Biochemist: The target is the putative sporulation protein YqfC from Eubacteriales: MLVFNMIRENISDNLKLPKEILLGASVLHVTGQYEIYIENYKNIIEYTDTLIKLQGKTCKMYITGKNLHIEYFNNEDMKIKGRFKNIEFV

The starting antibody Fv, numbered sequentially along each chain, is: VH: EVQLQQSGPELVKPGASVKVSCKASGYNIDKHFMYWVKQNHGESLEWIAYIIGILDITFYNQKFQGKATVTLDKSSSTAFMHLNSLTSEDSAVYYCARYNGHFDFWGQGTLVTVSA VL: QAVVTQESALTTSPGETVTLTCRSSTGAITGGHTVNWVQEKPDHLFSGLIGVGNKRVPGVPARFSGSLTGDKAVLTITGAQTEDEAIYFCALLYSKVVVFGGGTKLTVL

Predicted structure:
Amino acid sequence: MLVFNMIRENISDNLKLPKEILLGASVLHVTGQYEIYIENYKNIIEYTDTLIKLQGKTCKMYITGKNLHIEYFNNEDMKIKGRFKNIEFV
Amino acid sequence: EVQLQQSGPELVKPGASVKVSCKASGYNIDKHFMYWVKQNHGESLEWIAYIIGILDITFYNQKFQGKATVTLDKSSSTAFMHLNSLTSEDSAVYYCARYNGHFDFWGQGTLVTVSA
Amino acid sequence: QAVVTQESALTTSPGETVTLTCRSSTGAITGGHTVNWVQEKPDHLFSGLIGVGNKRVPGVPARFSGSLTGDKAVLTITGAQTEDEAIYFCALLYSKVVVFGGGTKLTVL
């Protein structure tokens, strides 16, 4: 797996292939402690003011904090706002 | 293509209840917010509620707590809004709308008229 | 709760650039807010124009653009067309709340 990814990364520099497409990984973009933009998630497991649980392809993502809310979501991405405390990969 | 088809107009008496439906096609109703919006007297808009279908979780505008109940039937891809204890102030056009960072698709509206 | 204010009516001509504004009573509209623009054409035909990040809904003509200017959100129609005659609503989304403006009736003569 690692050797394959290294070879594909060298080739993909010329082909501009996103690594996350090749591996099925979720991508999290975190801004400060107040915004997370998530690409390539699979499902929402739980949603409260203090806890959002998401299913990714290879792991779960547990986001904790205060005043958490999902601003929007769709088949491809979502945006979460609030005051984040912890992001745990399970 | 995405479509939201709402149930037809309702003429009801004060104190009655009404149930408005919104059938979604062309997408997975579980994977988007569904909003319900009231259009008062042909102009102003006011959000009522939105639902997260996959979790069956609904959020309500405080003004509509106790007035509106929103549900979703995944097997028929249909959202429902129940309005109880109707008064003339509930006369309006009601819409369902899909939200995914923008309100991209709207139902055609359901006219509810409450008349003595 | 915020009150969102828009011009009640504006008149323009085909080919002209027109700007519609959206203000919040609670202060400046900032990056912490999400602004949506929605068009209502006759017989209650609603469609989305602009959403998160001032991005156009797919299929919306490029003449429609959203921006934040000063303390307010702005919808600009560059080169207005007669088919743009409609009512335009802004919606301010923040936290778990949505507030719609009163709508601007745009007439294109």
């Amino acid at each position: 797996m690692l050797v394959f990814n290294m070879i594909r990364e060298n080739i993909s520099d010329n082909l501009k292939l996103p690594k996350e497409i090749l591996l099925g990984a979720s991508v999290l973009h975190v801004t400060g402690q107040y915004e997370i933009y998530i690409e390539n998630y699979k499902n929402i497991i739980e949603y409260t003011d203090t806890l959002i649980k998401l299913q990714g392809k290879t792991c779960k993502m547990y986001i904790t904090g205060k005043n958490l809310h999902i601003e929007y979501f769709n088949n491809e991405d979502m945006k979460i706002k609030g005051r984040f405390k912890n992001i745990e990969f399970v | 293509e995405v479509q939201l088809q709402q149930s037809g107009p309702e003429l009801v008496k004060p104190g009655a209840s009404v149930k408005v439906s919104c059938k979604a096609s062309g997408y997975n109703i579980d994977k988007h917010f569904m909003y319900w919006v009231k259009q008062n007297h042909g102009e102003s808009l006011e959000w009522i509620a939105y639902i997260i279908g996959i979790l069956d979780i609904t959020f309500y505008n405080q003004k509509f707590q106790g007035k509106a109940t929103v549900t979703l039937d995944k097997s028929s891809s249909t959202a429902f809004m129940h309005l109880n204890s109707l008064t003339s102030e509930d006369s309006a056009v009601y819409y369902c709308a899909r939200y995914n960072g923008h309100f991209d698709f709207w139902g055609q509206g359901t006219l509810v008229t409450v008349s003595a | 709760q915020a009150v969102v204010t828009q011009e009640s009516a504006l008149t323009t001509s085909p080919g002209e650039t027109v700007t519609l504004t959206c203000r919040s009573s609670t202060g400046a509209i900032t990056g912490g807010h999400t602004v949506n623009w929605v068009q209502e054409k006759p017989d209650h035909l609603f469609s989305g124009l602009i959403g998160v990040g001032n991005k156009r809904v797919p299929g919306v003509p490029a003449r429609f653009s959203g921006s934040l200017t000063g303390d307010k959100a702005v919808l600009t129609i560059t080169g207005a067309q007669t088919e743009d005659e409609a009512i335009y609503f802004c919606a301010l989304l923040y936290s778990k709340v949505v507030v719609f403006g009163g709508g601007t009736k745009l007439t294109v003569l």

Structural biologist: Every structure and binding effect here, however plausible, is computed rather than measured.

Biochemist: What comes of VH Phe33 to Leu, VH Leu55 to Ile and VL Ser95 to Glu? Phe33 lies against target Ile70, Tyr72 and Phe73, Leu55 runs along target Ile44 to Tyr47, and Ser95 grazes target His69.

Structural biologist: Predicted binding is about the same, so the starting design remains the parent. Leu33 lets go of Ile70 and Ile55 keeps only Ile44 and Tyr47, while Glu95 gains a backbone hydrogen bond to His69. Losses and gains may cancel.

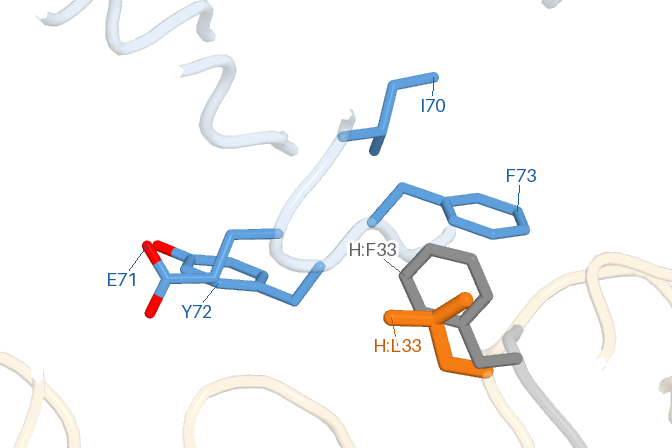
VH Phe33 to Leu beside target Ile70 to Phe73, with the old side chain gray, the new one orange and target residues blue. In every panel, a dashed line is a polar contact in that particular model; the text counts only contacts that most of the models share.

Biochemist: And VH Ile52 to Glu with VH Leu55 to Tyr? Both contact target Tyr47, and Ile52 also meets target Phe73.

Structural biologist: This mutant is predicted to bind far more weakly, and no reliable pose emerges. A charge between aromatic rings could be costly, but Tyr55 may share the blame.

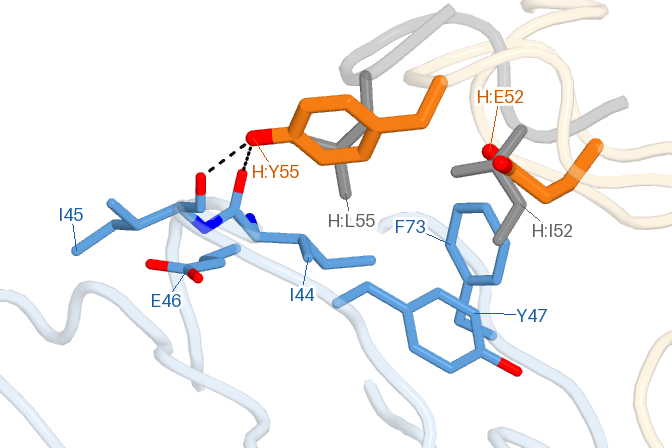
VH Leu55 to Tyr and Ile52 to Glu, with target Ile44, Tyr47 and Phe73.

Biochemist: What about Asp30 to Asn, Leu55 to Phe and Gly101 to Tyr, all in VH? Leu55 has its stretch of target contacts, while Asp30 only brushes target Phe73, and Gly101 target Tyr72.

Structural biologist: Together they are predicted to improve binding greatly, and this becomes the parent. The pose shifts, with Phe55 settling against target Tyr41, Asn43, Ile44, Phe73 and Met78. Tyr101, in CDR-H3, rests on Tyr72 and hydrogen-bonds to target Asn74, while Asn30 stays marginal. The new rings probably bury more surface, though neither is tested alone.

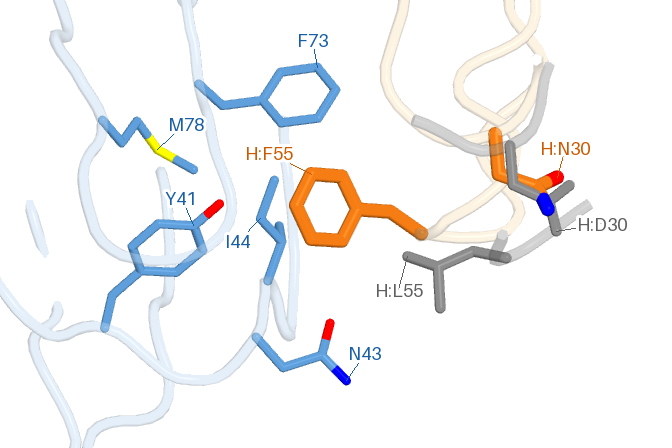
VH Leu55 to Phe and Asp30 to Asn near target Tyr41, Ile44 and Phe73, with the old binder overlaid on the new pose.

Biochemist: From that parent, take VH Asn30 to Gln and VL Tyr94 to Thr. Asn30 hardly reaches the target, while Tyr94 leans on target Asn67 and hydrogen-bonds to it.

Structural biologist: The pair underperforms badly in silico. Gln30 has no stable contact, Thr94 only skims Asn67, and neighbouring VL Ser95 and Lys96 lose hydrogen bonds to the target. The tyrosine's bulk may support this part of CDR-L3.

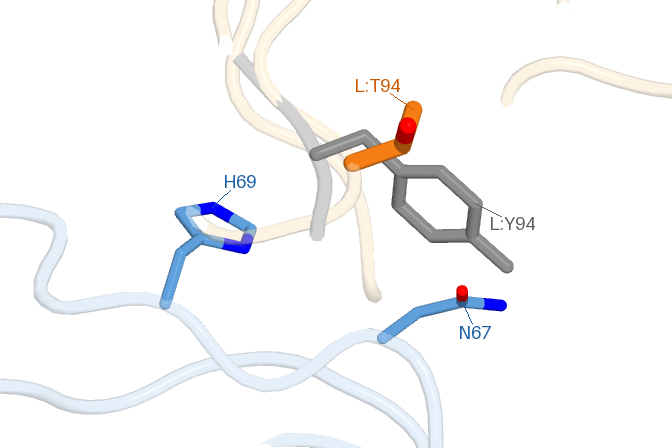
VL Tyr94 to Thr, with target Asn67 and His69.

Biochemist: How do VL Gly32 to Ala and VL Lys96 to Thr fare? Gly32 lies loosely near target Lys81 and Gly82. Lys96 contacts target Tyr47, Thr48 and Asp49, and bonds to the backbones of Tyr47 and Leu68.

Structural biologist: They are predicted to bind better, and both pass into the new parent. Ala32 sits against Gly82. Thr96 gives up the Tyr47 hydrogen bond but keeps the rest, and VH Ile52 and Phe59 now press on Tyr47. A snugger fit may explain the gain.

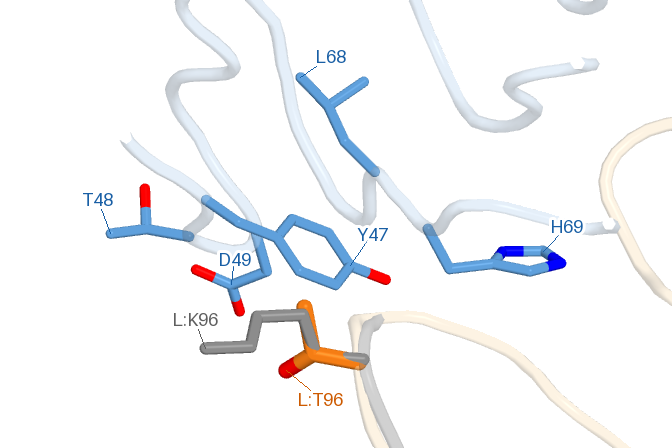
VL Lys96 to Thr, with target Tyr47, Thr48, Asp49 and Leu68.

Biochemist: Next come VH Ile57 to Val and VL Ser95 to Ile. Ile57 touches target Ile44 and Tyr47. Ser95 hydrogen-bonds to target Asp49 and pairs backbones with target Asn67.

Structural biologist: Binding is predicted to be much worse. The shorter Val57 misses Ile44, and Ile95 still touches Asn67 but makes neither bond. Isoleucine has no hydroxyl to offer Asp49, which may be part of the cost.

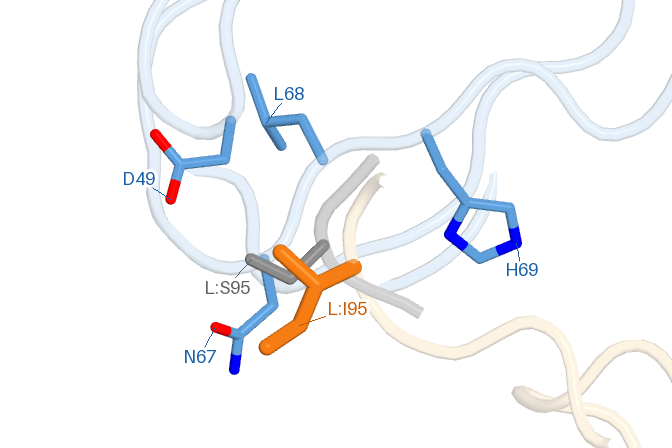
VL Ser95 to Ile, with target Asp49 and Asn67.

Biochemist: Suppose VH takes Ile52 to Met, Phe59 to Leu and Tyr101 to Asn. The first two flank target Tyr47, and Tyr101 engages target Tyr72 and Asn74.

Structural biologist: That is predicted to impair binding. Met52 and Leu59 keep Tyr47, and Met52 adds target Ile70, but Asn101 touches Tyr72 without bonding to Asn74. Losing that bond and two aromatic rings plausibly outweighs the addition.

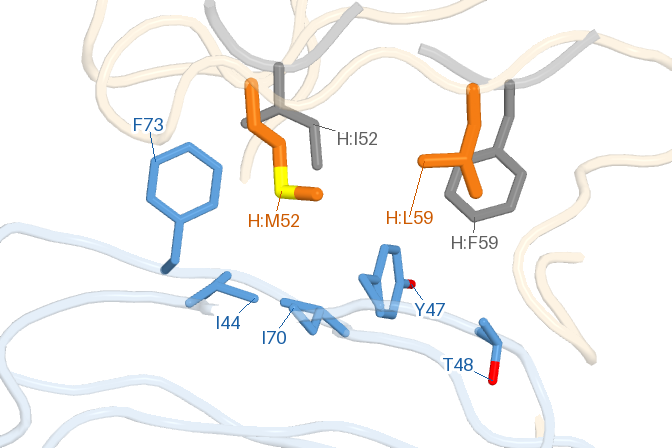
VH Ile52 to Met and Phe59 to Leu, with target Tyr47, Ile70 and Phe73.

Biochemist: What of VH Phe33 to Arg, VL Gly31 to Leu and VL Ser95 to Pro? Phe33 covers target Ile70 and Phe73, Gly31's backbone bonds to target Lys81, and Ser95 holds target Asp49 and Asn67.

Structural biologist: The prediction is for far weaker binding. Leu31 keeps its bond and reaches target Tyr34, but Arg33 trades nonpolar contact for a hydrogen bond to Ile70's backbone. Pro95, lacking both a hydroxyl and an amide hydrogen, loses serine's bonds. Either loss could matter.

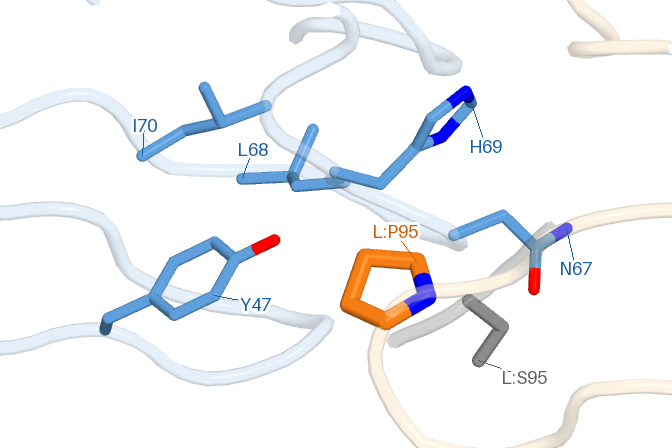
VL Ser95 to Pro near target Asn67 and His69, with the old binder overlaid on the new pose.

Biochemist: Consider VH Ile57 to Asp, VL His33 to Asn and VL Thr34 to Ile. Ile57 meets target Ile44 and Tyr47, His33's backbone bonds to target Lys81, and Thr34 hydrogen-bonds to target His69 and Glu71.

Structural biologist: In silico it underperforms severely, with no trustworthy pose to inspect. I suspect mismatched polarity, with a charge at a greasy site and a hydrocarbon in place of a bonding hydroxyl.

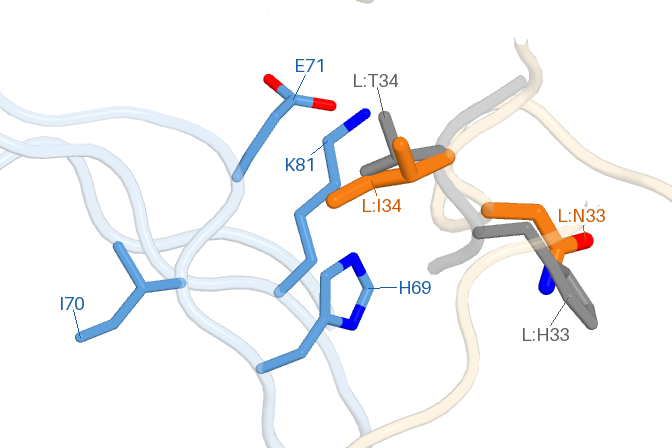
VL Thr34 to Ile and His33 to Asn, overlaid on the parent's pose near target His69, Glu71 and Lys81.

Biochemist: And VH Ile52 to Phe with VH Phe55 to Leu? Both touch target Phe73, with Ile52 also on target Tyr47 and Phe55 on target Tyr41, Asn43 and Ile44.

Structural biologist: Predicted binding hardly moves, and the parent stays. Leu55 returns to the Ile44 to Tyr47 stretch, while Phe52 spans Ile44, Tyr47 and Phe73. One ring may stand in for the other within CDR-H2.

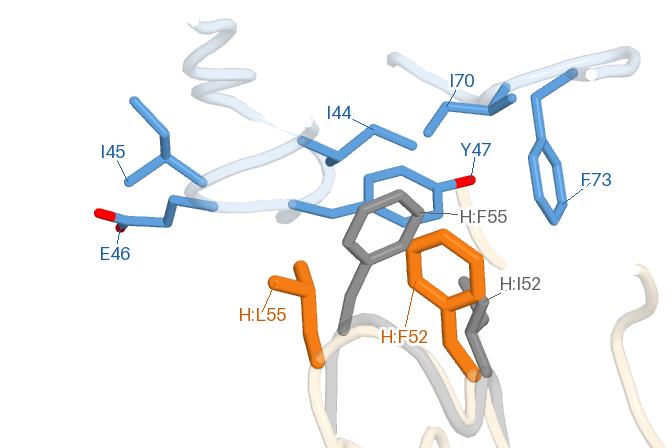
VH Phe55 to Leu and Ile52 to Phe near target Ile44, Tyr47 and Phe73, with the old binder overlaid on the new pose.

Biochemist: How about VH Tyr101 to His, VL Thr34 to Arg and VL Thr96 to Met? On the target, Tyr101 holds Tyr72 and Asn74, Thr34 holds His69 and Glu71, and Thr96 lies along Tyr47 to Asp49.

Structural biologist: These are predicted to impair binding sharply. No dependable pose forms, so contacts cannot say why. Arginine might seem to suit Glu71, but it may be too long for threonine's place.

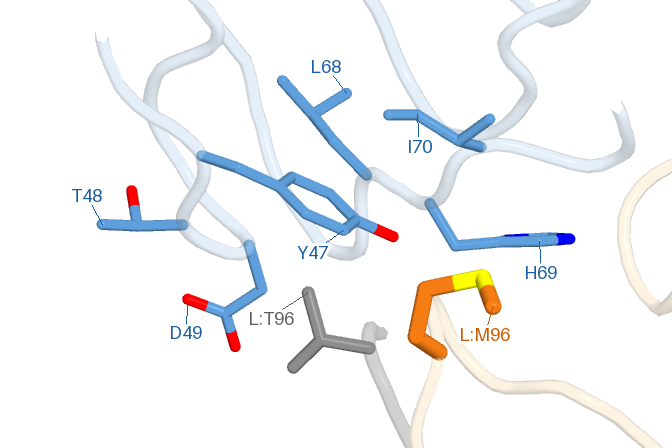
VL Thr96 to Met, overlaid on the parent's pose near target Tyr47, Asp49 and Leu68.

Biochemist: Then there is VH Phe55 to Val with VL Gly31 to Lys, changing the ring beside target Tyr41 and Phe73 and the glycine bonded to target Lys81.

Structural biologist: The mutant is predicted to bind much more weakly. The pose shifts, Val55 reaches only target Ile44, and Lys31 loses the backbone bond. Valine is probably too small, and the two lysines may repel.

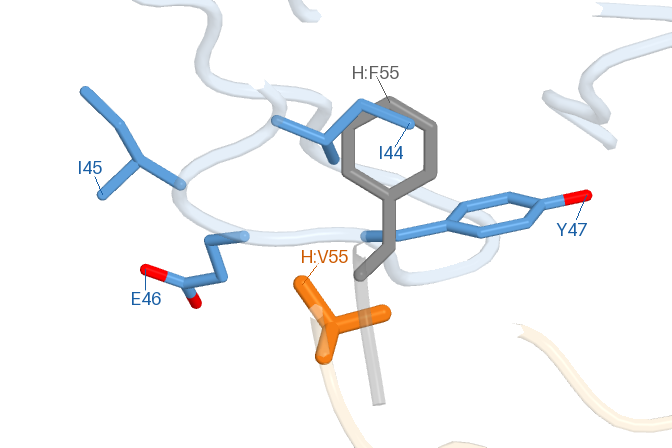
VH Phe55 to Val near target Ile44 to Tyr47, with the old binder overlaid on the new pose.

Biochemist: What happens with VL Leu93 to Met and VL Tyr94 to Phe? Leu93 grazes target His69, and Tyr94 has its contact and hydrogen bond with target Asn67.

Structural biologist: It ties with the parent in silico and is not kept. Met93 stays peripheral, and Phe94 rests on Asn67 without the bond. Given the threonine mutant, the ring seems to matter more than the hydroxyl.

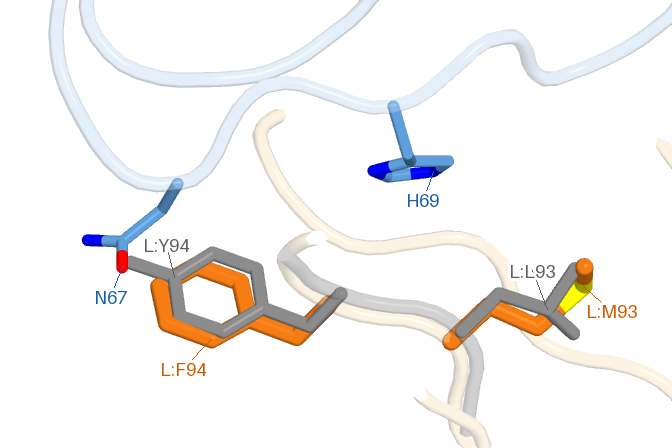
VL Tyr94 to Phe and Leu93 to Met, with target Asn67 and His69.

Biochemist: And VH Lys31 to Arg with VH Ile57 to Phe? Lys31 hydrogen-bonds to target Asn75, and Ile57 sits on target Ile44 and Tyr47.

Structural biologist: No real change in binding is predicted, so the parent stands. Arg31 preserves the bond, and Phe57 keeps both contacts while adding target Glu46. Each substitute seems to do the same job.

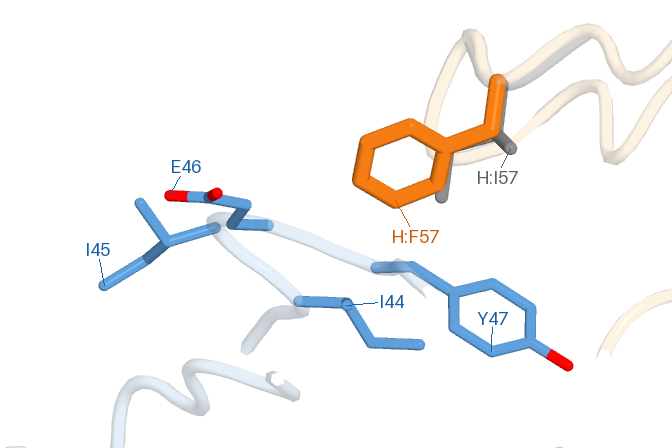
VH Ile57 to Phe, with target Ile44, Glu46 and Tyr47.

Biochemist: Take VH His32 to Met, VH Phe55 to Ile and VL Ser95 to Tyr. His32 brushes target Phe73, Phe55 lies against it, and Ser95 bonds to target Asp49 and Asn67.

Structural biologist: This one is predicted to bind far worse. In a shifted pose Met32 reaches target Asn74, but Ile55 touches only target Ile44 and Tyr47, and Tyr95 loses serine's bonds. CDR-H3 also drops hydrogen bonds to the target backbone, so the damage seems to spread.

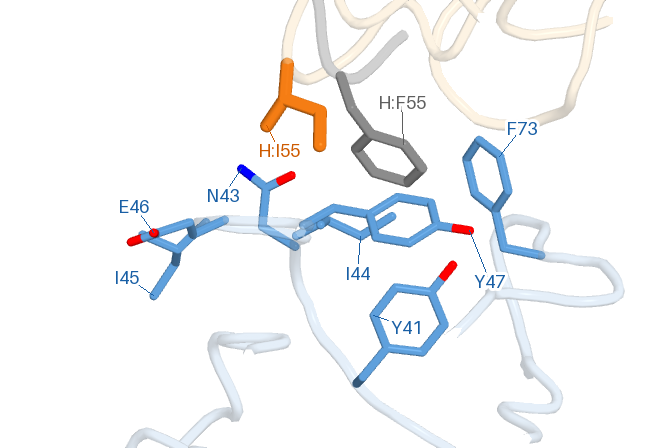
VH Phe55 to Ile, with target Tyr41, Ile44, Tyr47 and Phe73.

Biochemist: What about VH Lys31 to Asp, reversing the charge that meets target Asn75, with VL Leu93 to Ile at the fringe of target His69?

Structural biologist: Predicted binding stays level, and the parent is unchanged. Asp31 loses the Asn75 bond, while Ile93 moves against His69. That bond appears dispensable, unless the new contact compensates.

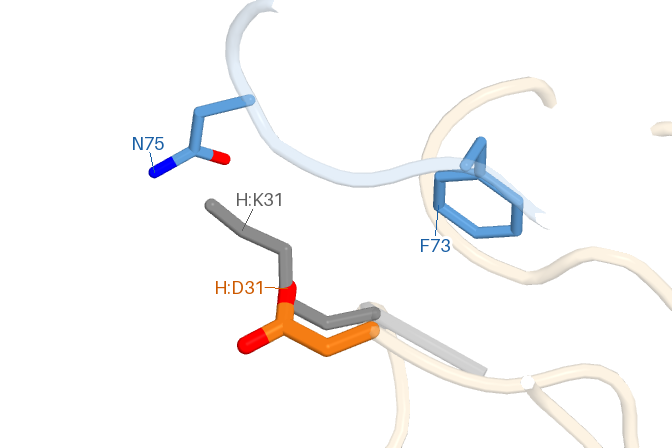
VH Lys31 to Asp, with target Phe73 and Asn75.

Biochemist: Suppose VH has Asn30 to Gly, Phe55 to Arg and Tyr101 to Met. Asn30 skims target Phe73, Phe55 fills the patch around target Ile44, and Tyr101 engages target Tyr72 and Asn74.

Structural biologist: It underperforms by a wide margin in silico. Gly30 stays marginal, Arg55 holds only Ile44, bonding to its backbone, and Met101 keeps Tyr72 but loses Asn74. Flexible chains appear to be poor substitutes for these rings.

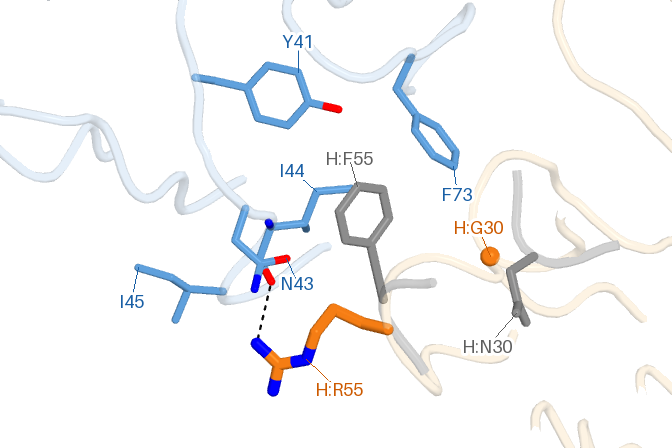
VH Phe55 to Arg and Asn30 to Gly, with target Tyr41, Ile44 and Phe73.

Biochemist: And VH Phe55 to Asp with VH Phe59 to Asn? Phe55 contacts target Tyr41, Asn43, Ile44 and Phe73, and Phe59 rests on target Tyr47.

Structural biologist: Weaker binding is predicted. Asp55 keeps Asn43 and Ile44 and bonds to the latter's backbone, but loses both aromatic partners, and Asn59 scarcely reaches Tyr47. The polar bond probably cannot repay the lost nonpolar contact.

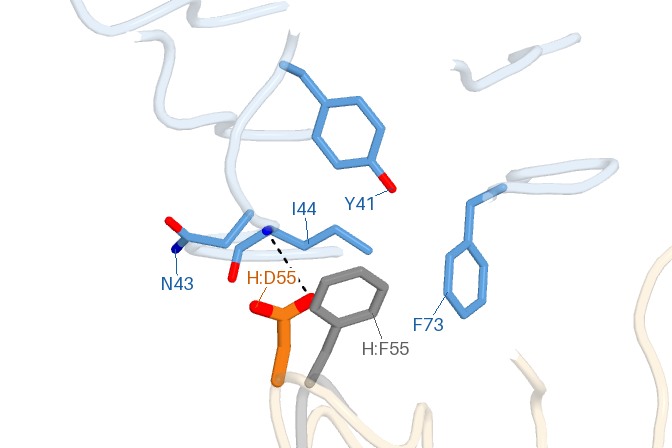
VH Phe55 to Asp, with target Tyr41, Asn43, Ile44 and Phe73.

Biochemist: Which design comes out best overall?

Structural biologist: The one carrying VH Asn30, Phe55 and Tyr101 with VL Ala32 and Thr96. It has a confidently modelled interface and far outperforms the start in silico: VH: EVQLQQSGPELVKPGASVKVSCKASGYNINKHFMYWVKQNHGESLEWIAYIIGIFDITFYNQKFQGKATVTLDKSSSTAFMHLNSLTSEDSAVYYCARYNYHFDFWGQGTLVTVSA VL: QAVVTQESALTTSPGETVTLTCRSSTGAITGAHTVNWVQEKPDHLFSGLIGVGNKRVPGVPARFSGSLTGDKAVLTITGAQTEDEAIYFCALLYSTVVVFGGGTKLTVL

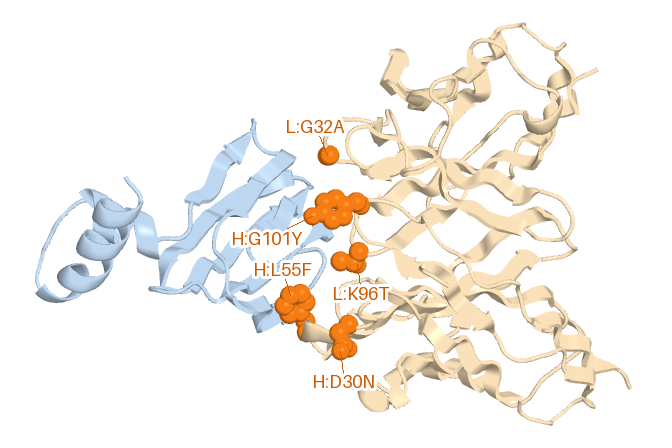
The whole final complex, with the target pale blue, the binder pale orange and side chains that differ from the start as orange spheres.

Biochemist: So what does this target want from a binder?

Structural biologist: The predictions favor nonpolar side chains at VH 33, 52, 55, 57 and 59, covering target Tyr41, Ile44, Tyr47, Ile70 and Phe73. Phenylalanine suits VH 55, though leucine serves alongside VH Phe52, and tyrosine at VH 101 engages target Tyr72 and Asn74.

In VL they favor small residues: Gly31 and Ala32 by target Lys81 and Gly82, Thr34 bonding to target His69 and Glu71, and Ser95 and Thr96 beside target Asp49. VL 94 seems to need a ring against target Asn67, while VH 31 and VL 93 look tolerant.

Since every mutant combines changes, these assignments are inferences. Still, the predictions argue against charged or undersized residues on the nonpolar patch, and against giving up the hydroxyls of VL Thr34 and Ser95.